The target was the polymerase beta nucleotidyltransferase domain-containing protein of Candidatus Shapirobacteria, possibly just one domain of it: MKKIYKNIALKYASILNKNGINVDALYLFGSRIKGTNDKYSDLDTCIVSKSFGEDRVKNSADLYFYTKNASPLIEPHPFSLTDFKDKSNDFAQEIQKTGVRII

The starting binder was a nanobody: QVKLEESGGGLVQAGGSLRLSCAASGSISGVRYMGWFRQAPGKEREFVADISLRGGYTYYADSVKGRFTIYRDNYKNTVYLQMNSLKPEDTAVYYCNAIELKPFRVYWGQGTQVTVSS

Backbone model:
Amino acid sequence: MKKIYKNIALKYASILNKNGINVDALYLFGSRIKGTNDKYSDLDTCIVSKSFGEDRVKNSADLYFYTKNASPLIEPHPFSLTDFKDKSNDFAQEIQKTGVRII
Amino acid sequence: QVKLEESGGGLVQAGGSLRLSCAASGSISGVRYMGWFRQAPGKEREFVADISLRGGYTYYADSVKGRFTIYRDNYKNTVYLQMNSLKPEDTAVYYCNAIELKPFRVYWGQGTQVTVSS
């Protein structure tokens, strides 16, 4: 994984925490982590937060708002603590298996 | 622009089943999630379920887990909500939505009424 992606992730987590979105975990995943990306590929960023409820629209809007202060590469994916720990949540399981945990 | 066309609502007795459909058209290449919200009279709209379009991963509100199933047909760009073991408290207008994550955009259908009689 390129060090620039880790630096982007750390900056984003700092911004989120400063603005009331607890970052309980941060995973990078997707094509840039697998090495199958092109120059237009997003940096898929999973944010696990106790601040998130079930409403993906609200959680996604909140995460996107702060990407402009970090990097235009970020595609943010919100997860609540409950959903990320749920072993039946196959997306969360895939991220834990194939992603890189930064926080 | 993304256009969403819902269908499949109706009147059903408690314990019954319905299947909702939501067909997406237009500029859909940026859509990352499709899903369902519902709104009962006098209540705020609440999340029901969604599915990621890059892998088919599903996510459900606690109130519907084990009773509702969301799935998709990628060739038709259509998402379905199979609703089983329906209860009167499931009565609501059900809205399909689609989400782009970057830039963030949300699209809504016009809604389809589901009424569960006791």
């Amino acid at each position: 994984m390129k060090k620039i992606y880790k630096n982007i992730a750390l900056k984003y987590a700092s911004i989120l925490n400063k603005n009331g979105i607890n970052v309980d975990a941060l995973y990078l995943f997707g094509s840039r982590i697998k090495g199958t990306n092109d120059k237009y590929s997003d940096l898929d960023t999973c944010i696990v937060s106790k601040s998130f409820g079930e409403d993906r629209v609200k959680n996604s809007a909140d995460l996107y708002f702060y990407t402009k202060n970090a990097s235009p590469l970020i595609e943010p994916h919100p997860f609540s603590l409950t959903d990320f720990k749920d072993k039946s949540n196959d997306f969360a399981q895939e991220i834990q298996k194939t992603g890189v945990r930064i926080i | 622009q993304v256009k969403l066309e819902e269908s499949g609502g109706g009147l059903v007795q408690a314990g019954g089943s319905l299947r909702l459909s939501c067909a997406a058209s237009g500029s859909i290449s940026g859509v990352r999630y499709m899903g369902w919200f519902r709104q009962a009279p006098g209540k705020e709209r609440e999340f029901v379920a969604d599915i990621s379009l890059r892998g088919g991963y599903t996510y459900y509100a606690d109130s519907v887990k084990g009773r509702f199933t969301i799935y998709r047909d990628n060739y038709k760009n259509t998402v379905y909500l199979q609703m089983n073991s329906l209860k009167p408290e499931d009565t609501a207008v059900y809205y399909c939505n689609a989400i782009e994550l970057k830039p963030f955009r949300v699209y809504w259908g016009q809604g389809t009424q589901v009424t569960v009689s006791s």

Residues are numbered sequentially along each chain, not by an antibody scheme. The site on the target included an acidic patch (Asp42, Asp44 and Glu75), a helical face (Arg56, Val57, Ser60, Ala61 and Tyr64) and a stretch from Asp83 to Glu94 containing Asp90 and Phe91. Every structure and binding effect described here came from computation rather than measurement. Each step was compared with the baseline, meaning the best design up to that point.

The first step was F104P, in CDR3, and this variant was predicted to bind more weakly than the baseline. The binder's Phe104 had rested against Val57, Ser60, Ala61 and Tyr64 of the target, and the smaller proline no longer reached Val57. Framework residues Phe37 and Phe47 also lost their packing, while CDR2 gained contacts with the target's Asp90, Phe91 and Glu94. The binder seemed to have shifted toward CDR2 at a net cost, and the mutation was dropped.

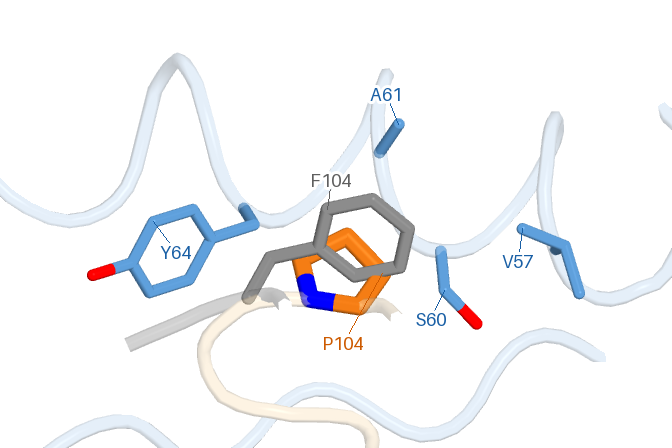
F104P beside target Val57, Ser60, Ala61 and Tyr64, with the old side chain in gray, the new one in orange and the target's residues in blue. Dashes in these pictures mark polar contacts in a single prediction; the description keeps to bonds found in a majority of the models.

When R32Q in CDR1 and F104L were introduced together, the predicted verdict for binding was essentially no change. The binder's Arg32 had formed salt bridges with the target's Asp42 and Glu75, whereas the neutral glutamine only grazed Glu75 and His77. Leucine at 104 kept the helix contacts except Val57, and the binder's Lys102 gained packing against Asp42. Neither mutation was kept.

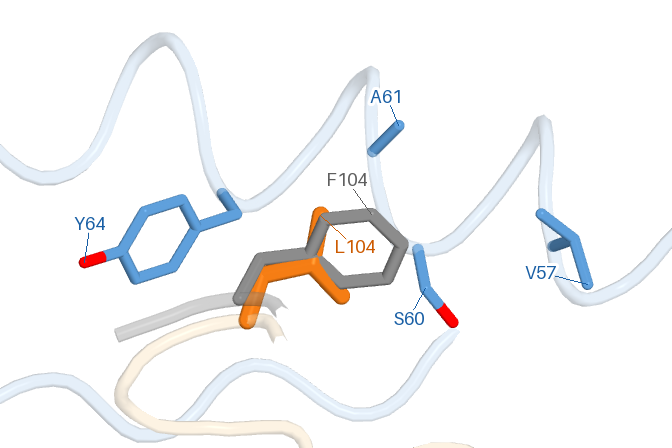
F104L, made alongside R32Q, with target Val57, Ser60, Ala61 and Tyr64.

F104L alone was a probable wash in the model. Leucine again covered the target's Ser60, Ala61 and Tyr64 without Val57. Elsewhere the binder's Lys102 packed against Glu75, and its Arg32 lost the salt bridge to Asp42. Read with the previous step, this suggested that neither the ring at 104 nor the charge at 32 was essential in this background. The baseline stood.

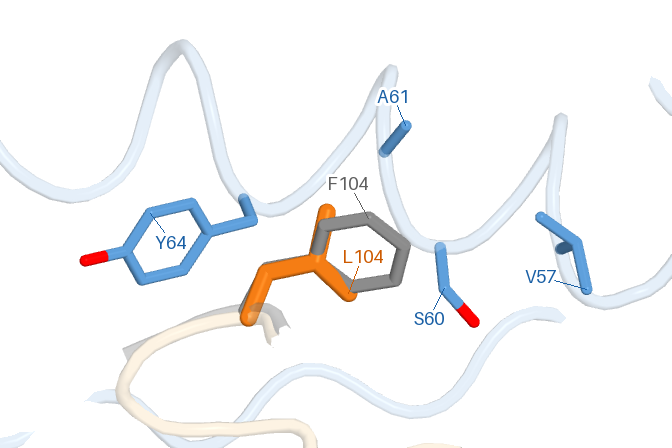
F104L with target Val57, Ser60, Ala61 and Tyr64.

The D50W variant, altered in CDR2, was about level with the baseline in predicted binding. Aspartate had formed a salt bridge with the target's Arg56. Tryptophan gave that up but still lay against Arg56 and also reached Phe91, while the binder's Lys102 gained a hydrogen bond to the backbone of target Leu73. Aromatic packing may have made up for the lost charge pair. Asp50 stayed.

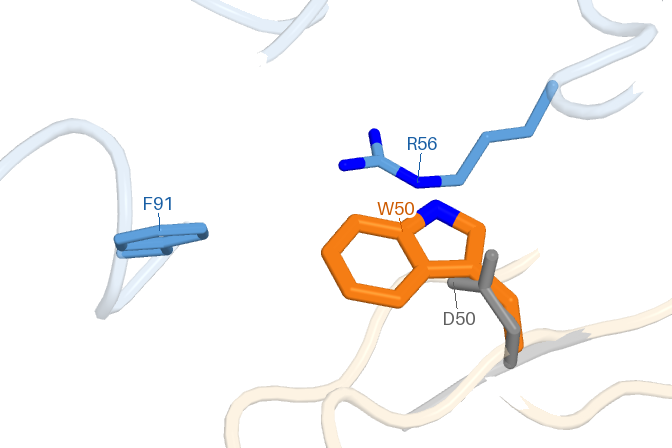
D50W with target Arg56 and Phe91.

With S52T in CDR2 and R105K in CDR3, the computed verdict was improvement. Serine had made no steady contact, but threonine, with its extra methyl group, packed against the target's Phe91. Neither arginine nor lysine at 105 engaged the target steadily. The Phe91 contact was a plausible explanation, although neither mutation was tested alone. Both entered the baseline.

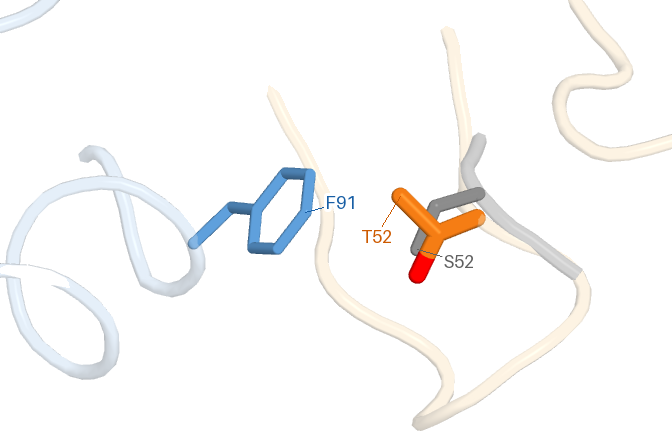
S52T, made alongside R105K, with target Phe91.

F104P, tried on this new baseline, was a probable improvement by prediction. As before, proline held the target's Ser60, Ala61 and Tyr64 and released Val57. The binder's Phe37 lost its packing, and its Tyr33 exchanged a hydrogen bond to His77 for packing against Phe91. In CDR2, Tyr57 gained a hydrogen bond to the target's Glu94, and the backbone of Thr58 bonded to that of Asp90.

A mutation that had been unfavorable in the first step was thus carried forward, which showed how much the background could matter. Perhaps Thr52 made the shift toward CDR2 worthwhile, though Lys105 had arrived with it.

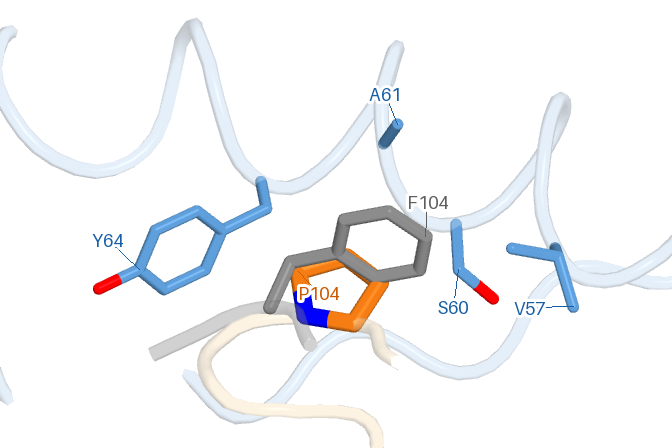
F104P in the Thr52 and Lys105 background, with target Val57, Ser60, Ala61 and Tyr64.

The G30R variant, in CDR1, was predicted to be a stronger binder than the baseline. Glycine had made no steady contact, while the long, positively charged arginine formed salt bridges with the target's Asp42 and Glu75. The acidic patch evidently had room for another basic partner, and Arg30 joined the baseline.

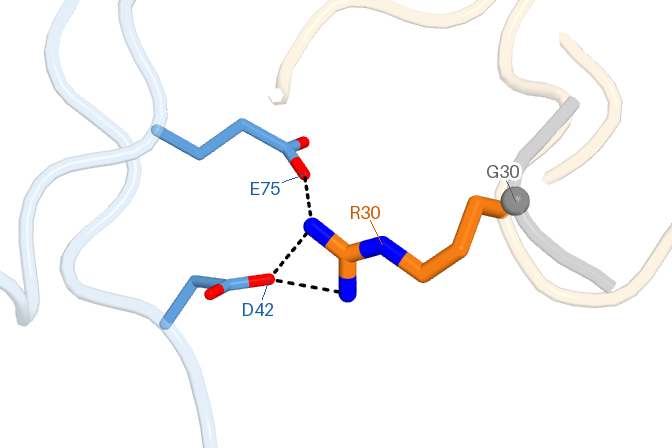
G30R with target Asp42 and Glu75.

When Y33W was introduced in CDR1, the predicted verdict was severe impairment. Tryptophan packed against the target's Arg56 and Phe91 just as tyrosine had, though the binder's Ile99 lost contact with Val57. The contacts did little to explain so large an effect, but the bulkier ring may have fitted poorly. Tyr33 was retained.

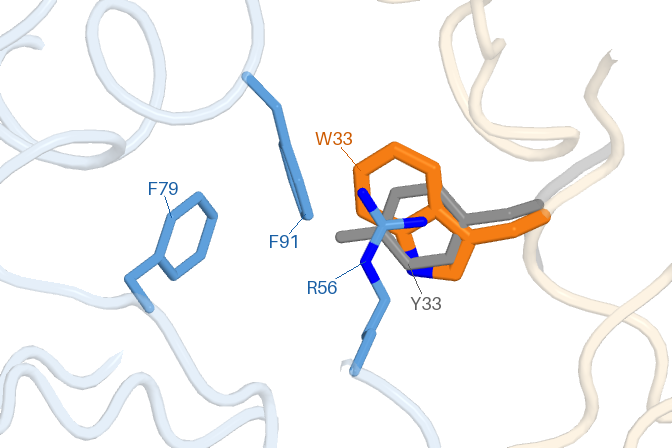
Y33W with target Arg56, Phe79 and Phe91.

R54F, in CDR2, was modelled as a probable impairment. The binder's Arg54 had formed salt bridges with the target's Asp44 and Glu75, and phenylalanine found no steady partner. An uncharged ring seemed a poor match for these carboxylates, and the mutation was discarded.

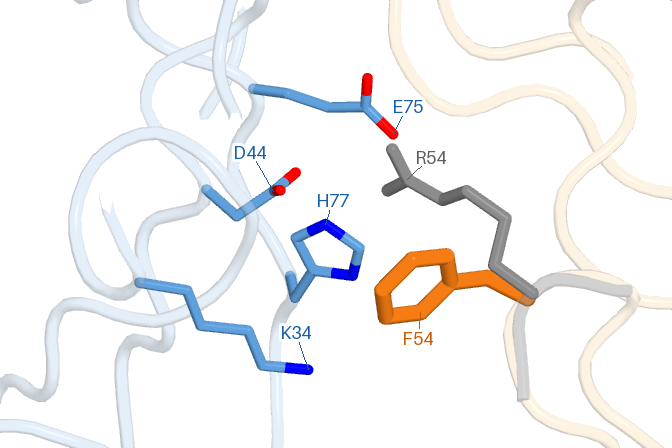
R54F with target Lys34, Asp44, Glu75 and His77.

The R30S variant was expected to bind more weakly than the baseline. Short, neutral serine lost the salt bridges to the target's Asp42 and Glu75 and made nothing steady in their place. Like the original glycine, it lacked both reach and charge, which supported that explanation for arginine's advantage. Arg30 stayed.

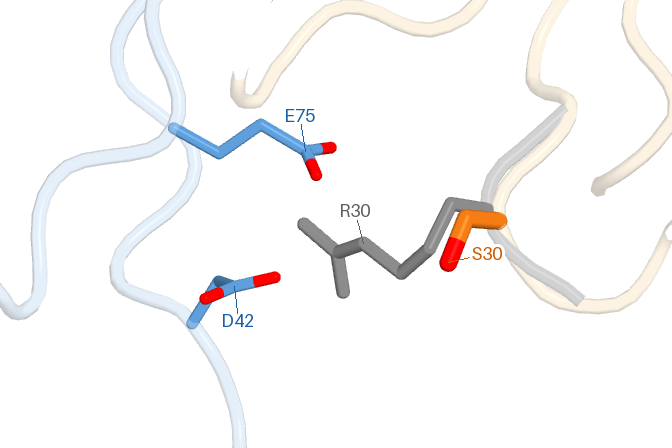
R30S with target Asp42 and Glu75.

For T58S, in CDR2, the computed verdict was no real change. Serine, like threonine, formed the backbone-to-backbone hydrogen bond with the target's Asp90 and a further hydrogen bond to the same residue. Both carry a hydroxyl, and the methyl group appeared dispensable here. The baseline kept Thr58.

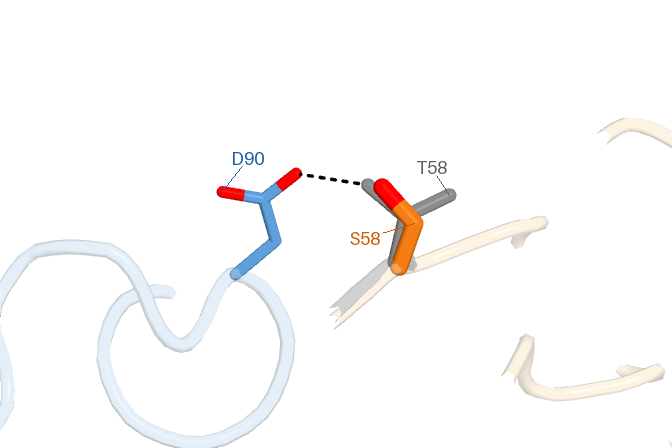
T58S with target Asp90.

P104F, which restored the starting residue, was a probable impairment in the prediction. Phenylalanine regained the target's Val57, and the binder's Phe37 and Phe47 packed against the target again. In return, the binder lost the packing of Tyr33 on Phe91, the hydrogen bond from Tyr57 to Glu94 and the backbone bond from Thr58 to Asp90. In this background those contacts seemed to be worth more than the framework packing, and Pro104 remained.

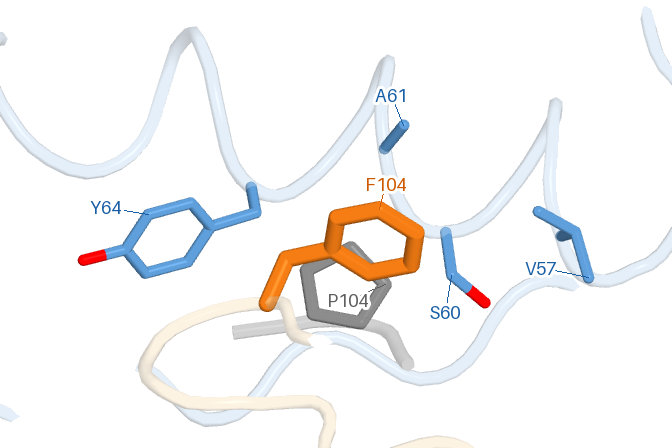
P104F with target Val57, Ser60, Ala61 and Tyr64.

The Y57P variant, in CDR2, was predicted to be a far weaker binder than the baseline. Tyrosine had lain against the target's Asp90, Phe91 and Glu94 and had hydrogen-bonded to Glu94. With proline, the binder could not be placed reliably, so its contacts were unknown. Losing the ring and hydroxyl, or constraining the backbone next to the binder's Thr58, could each have been responsible. The mutation was rejected.

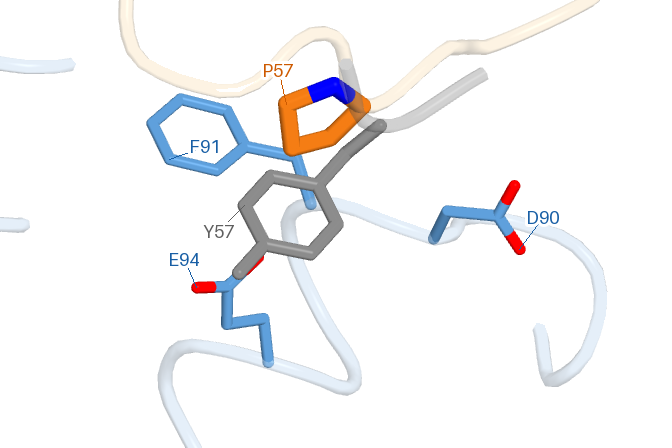
Y57P with target Asp90, Phe91 and Glu94.

When Y33L and T58V were introduced together, the modelled verdict was a large impairment. Leucine at 33 lost the target's Phe91 and only brushed Arg56, and the binder's Ile99 came off Val57. Valine at 58 kept the backbone bond to Asp90 but, having no hydroxyl, lost the other hydrogen bond. The cost could not be divided between the mutations, and both were dropped.

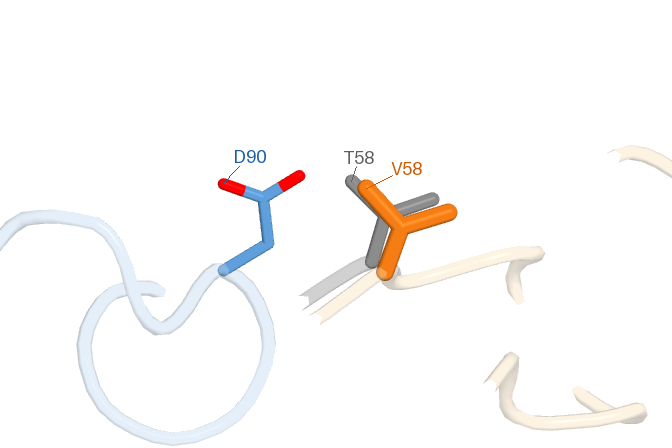
T58V, made alongside Y33L, with target Asp90.

P103Y, in CDR3, was computed to be a probable impairment, and a large one. Tyrosine still touched the target's Tyr64, as proline had. However, the neighboring Lys102 of the binder lost its packing against Tyr64 and Ile74 and its hydrogen bond to the backbone of Leu73. Proline's rigid ring may have been shaping the loop to present that lysine. Pro103 was kept.

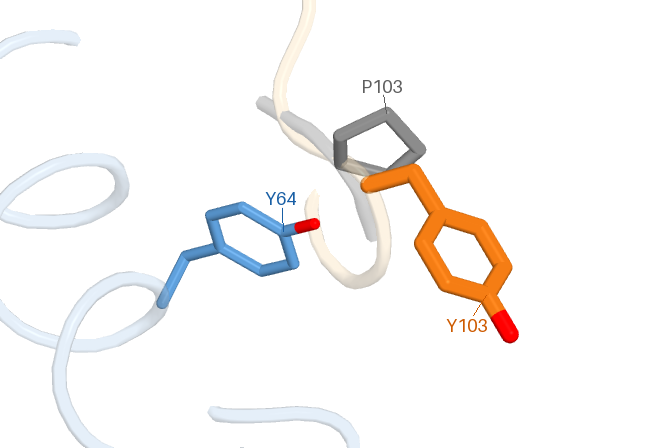
P103Y with target Tyr64.

The Y33V variant was expected to bind far more weakly than the baseline. Valine made no steady contact, leaving the target's Arg56 and Phe91 without tyrosine's packing. Since the larger tryptophan had also fared badly, the position appeared to need tyrosine's particular size and shape, and the baseline was unchanged.

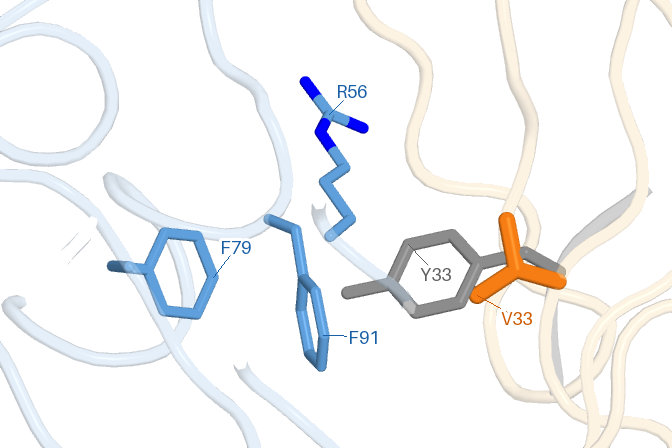
Y33V with target Arg56, Phe79 and Phe91.

With P104L, the predicted verdict was impairment. Leucine touched the same target residues as proline, namely Ser60, Ala61 and Tyr64, so the difference seemed to lie elsewhere. The binder's Phe37 regained its packing, Tyr33 traded Phe91 for a hydrogen bond to His77, and CDR2 lost its hydrogen bond to Glu94 and its backbone bond to Asp90. This resembled P104F and suggested that proline acted through the seating of the whole binder. It stayed in place.

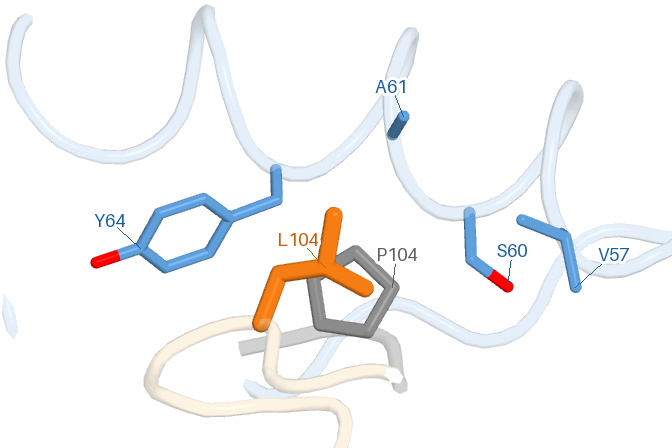
P104L with target Val57, Ser60, Ala61 and Tyr64.

R54K in CDR2 together with I99Q in CDR3 was a probable wash in the model. Lysine kept the positive charge but not arginine's salt bridges to the target's Asp44 and Glu75. Glutamine exchanged isoleucine's packing against Val57 for hydrogen bonds to Arg56 and Ser60 and packing against Arg56. A gain at 99 may have offset a loss at 54, or both may have mattered little. Neither was adopted.

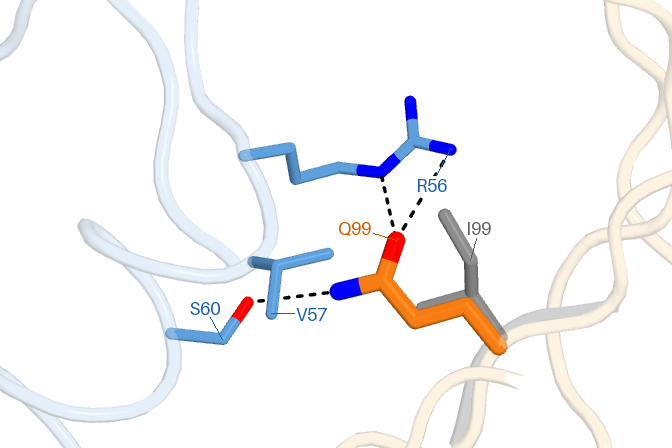
I99Q, made alongside R54K, with target Arg56, Val57 and Ser60.

The best design overall carried G30R, S52T, F104P and R105K. It was predicted to bind far better than the starting nanobody, with a confidently modelled interface, and its sequence was: QVKLEESGGGLVQAGGSLRLSCAASGSISRVRYMGWFRQAPGKEREFVADITLRGGYTYYADSVKGRFTIYRDNYKNTVYLQMNSLKPEDTAVYYCNAIELKPPKVYWGQGTQVTVSS

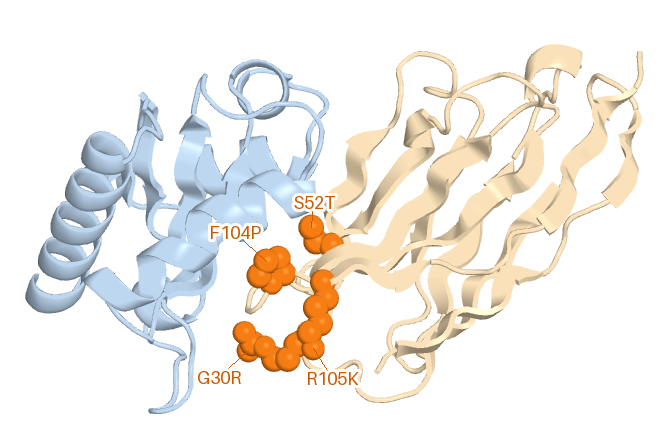
The whole final complex, with the target in pale blue, the binder in pale orange and the side chains that differ from the start as orange spheres.

Taken together, the predictions favored long, basic side chains facing the target's Asp42, Asp44 and Glu75, especially arginine at binder positions 30 and 54, while the charge at 32 seemed dispensable when tested early on. Around the target's Phe91 they favored tyrosine at 33 and 57, along with threonine at 52, whose benefit was never separated from that of Lys105. Threonine or serine at 58 served equally for hydrogen bonding to Asp90, and position 50 accepted aspartate or tryptophan against Arg56. Against the helix bearing the target's Tyr64 they favored proline at 103, and proline at 104 once Thr52 and Lys105 were present.

The predictions argued most strongly against resizing the binder's Tyr33, placing proline at 57 or putting tyrosine at 103. They also disfavored uncharged residues at 30 and 54, and larger hydrophobic residues at 104 that restored framework packing at the expense of the hydrogen bonds from CDR2 to the target's Asp90 and Glu94.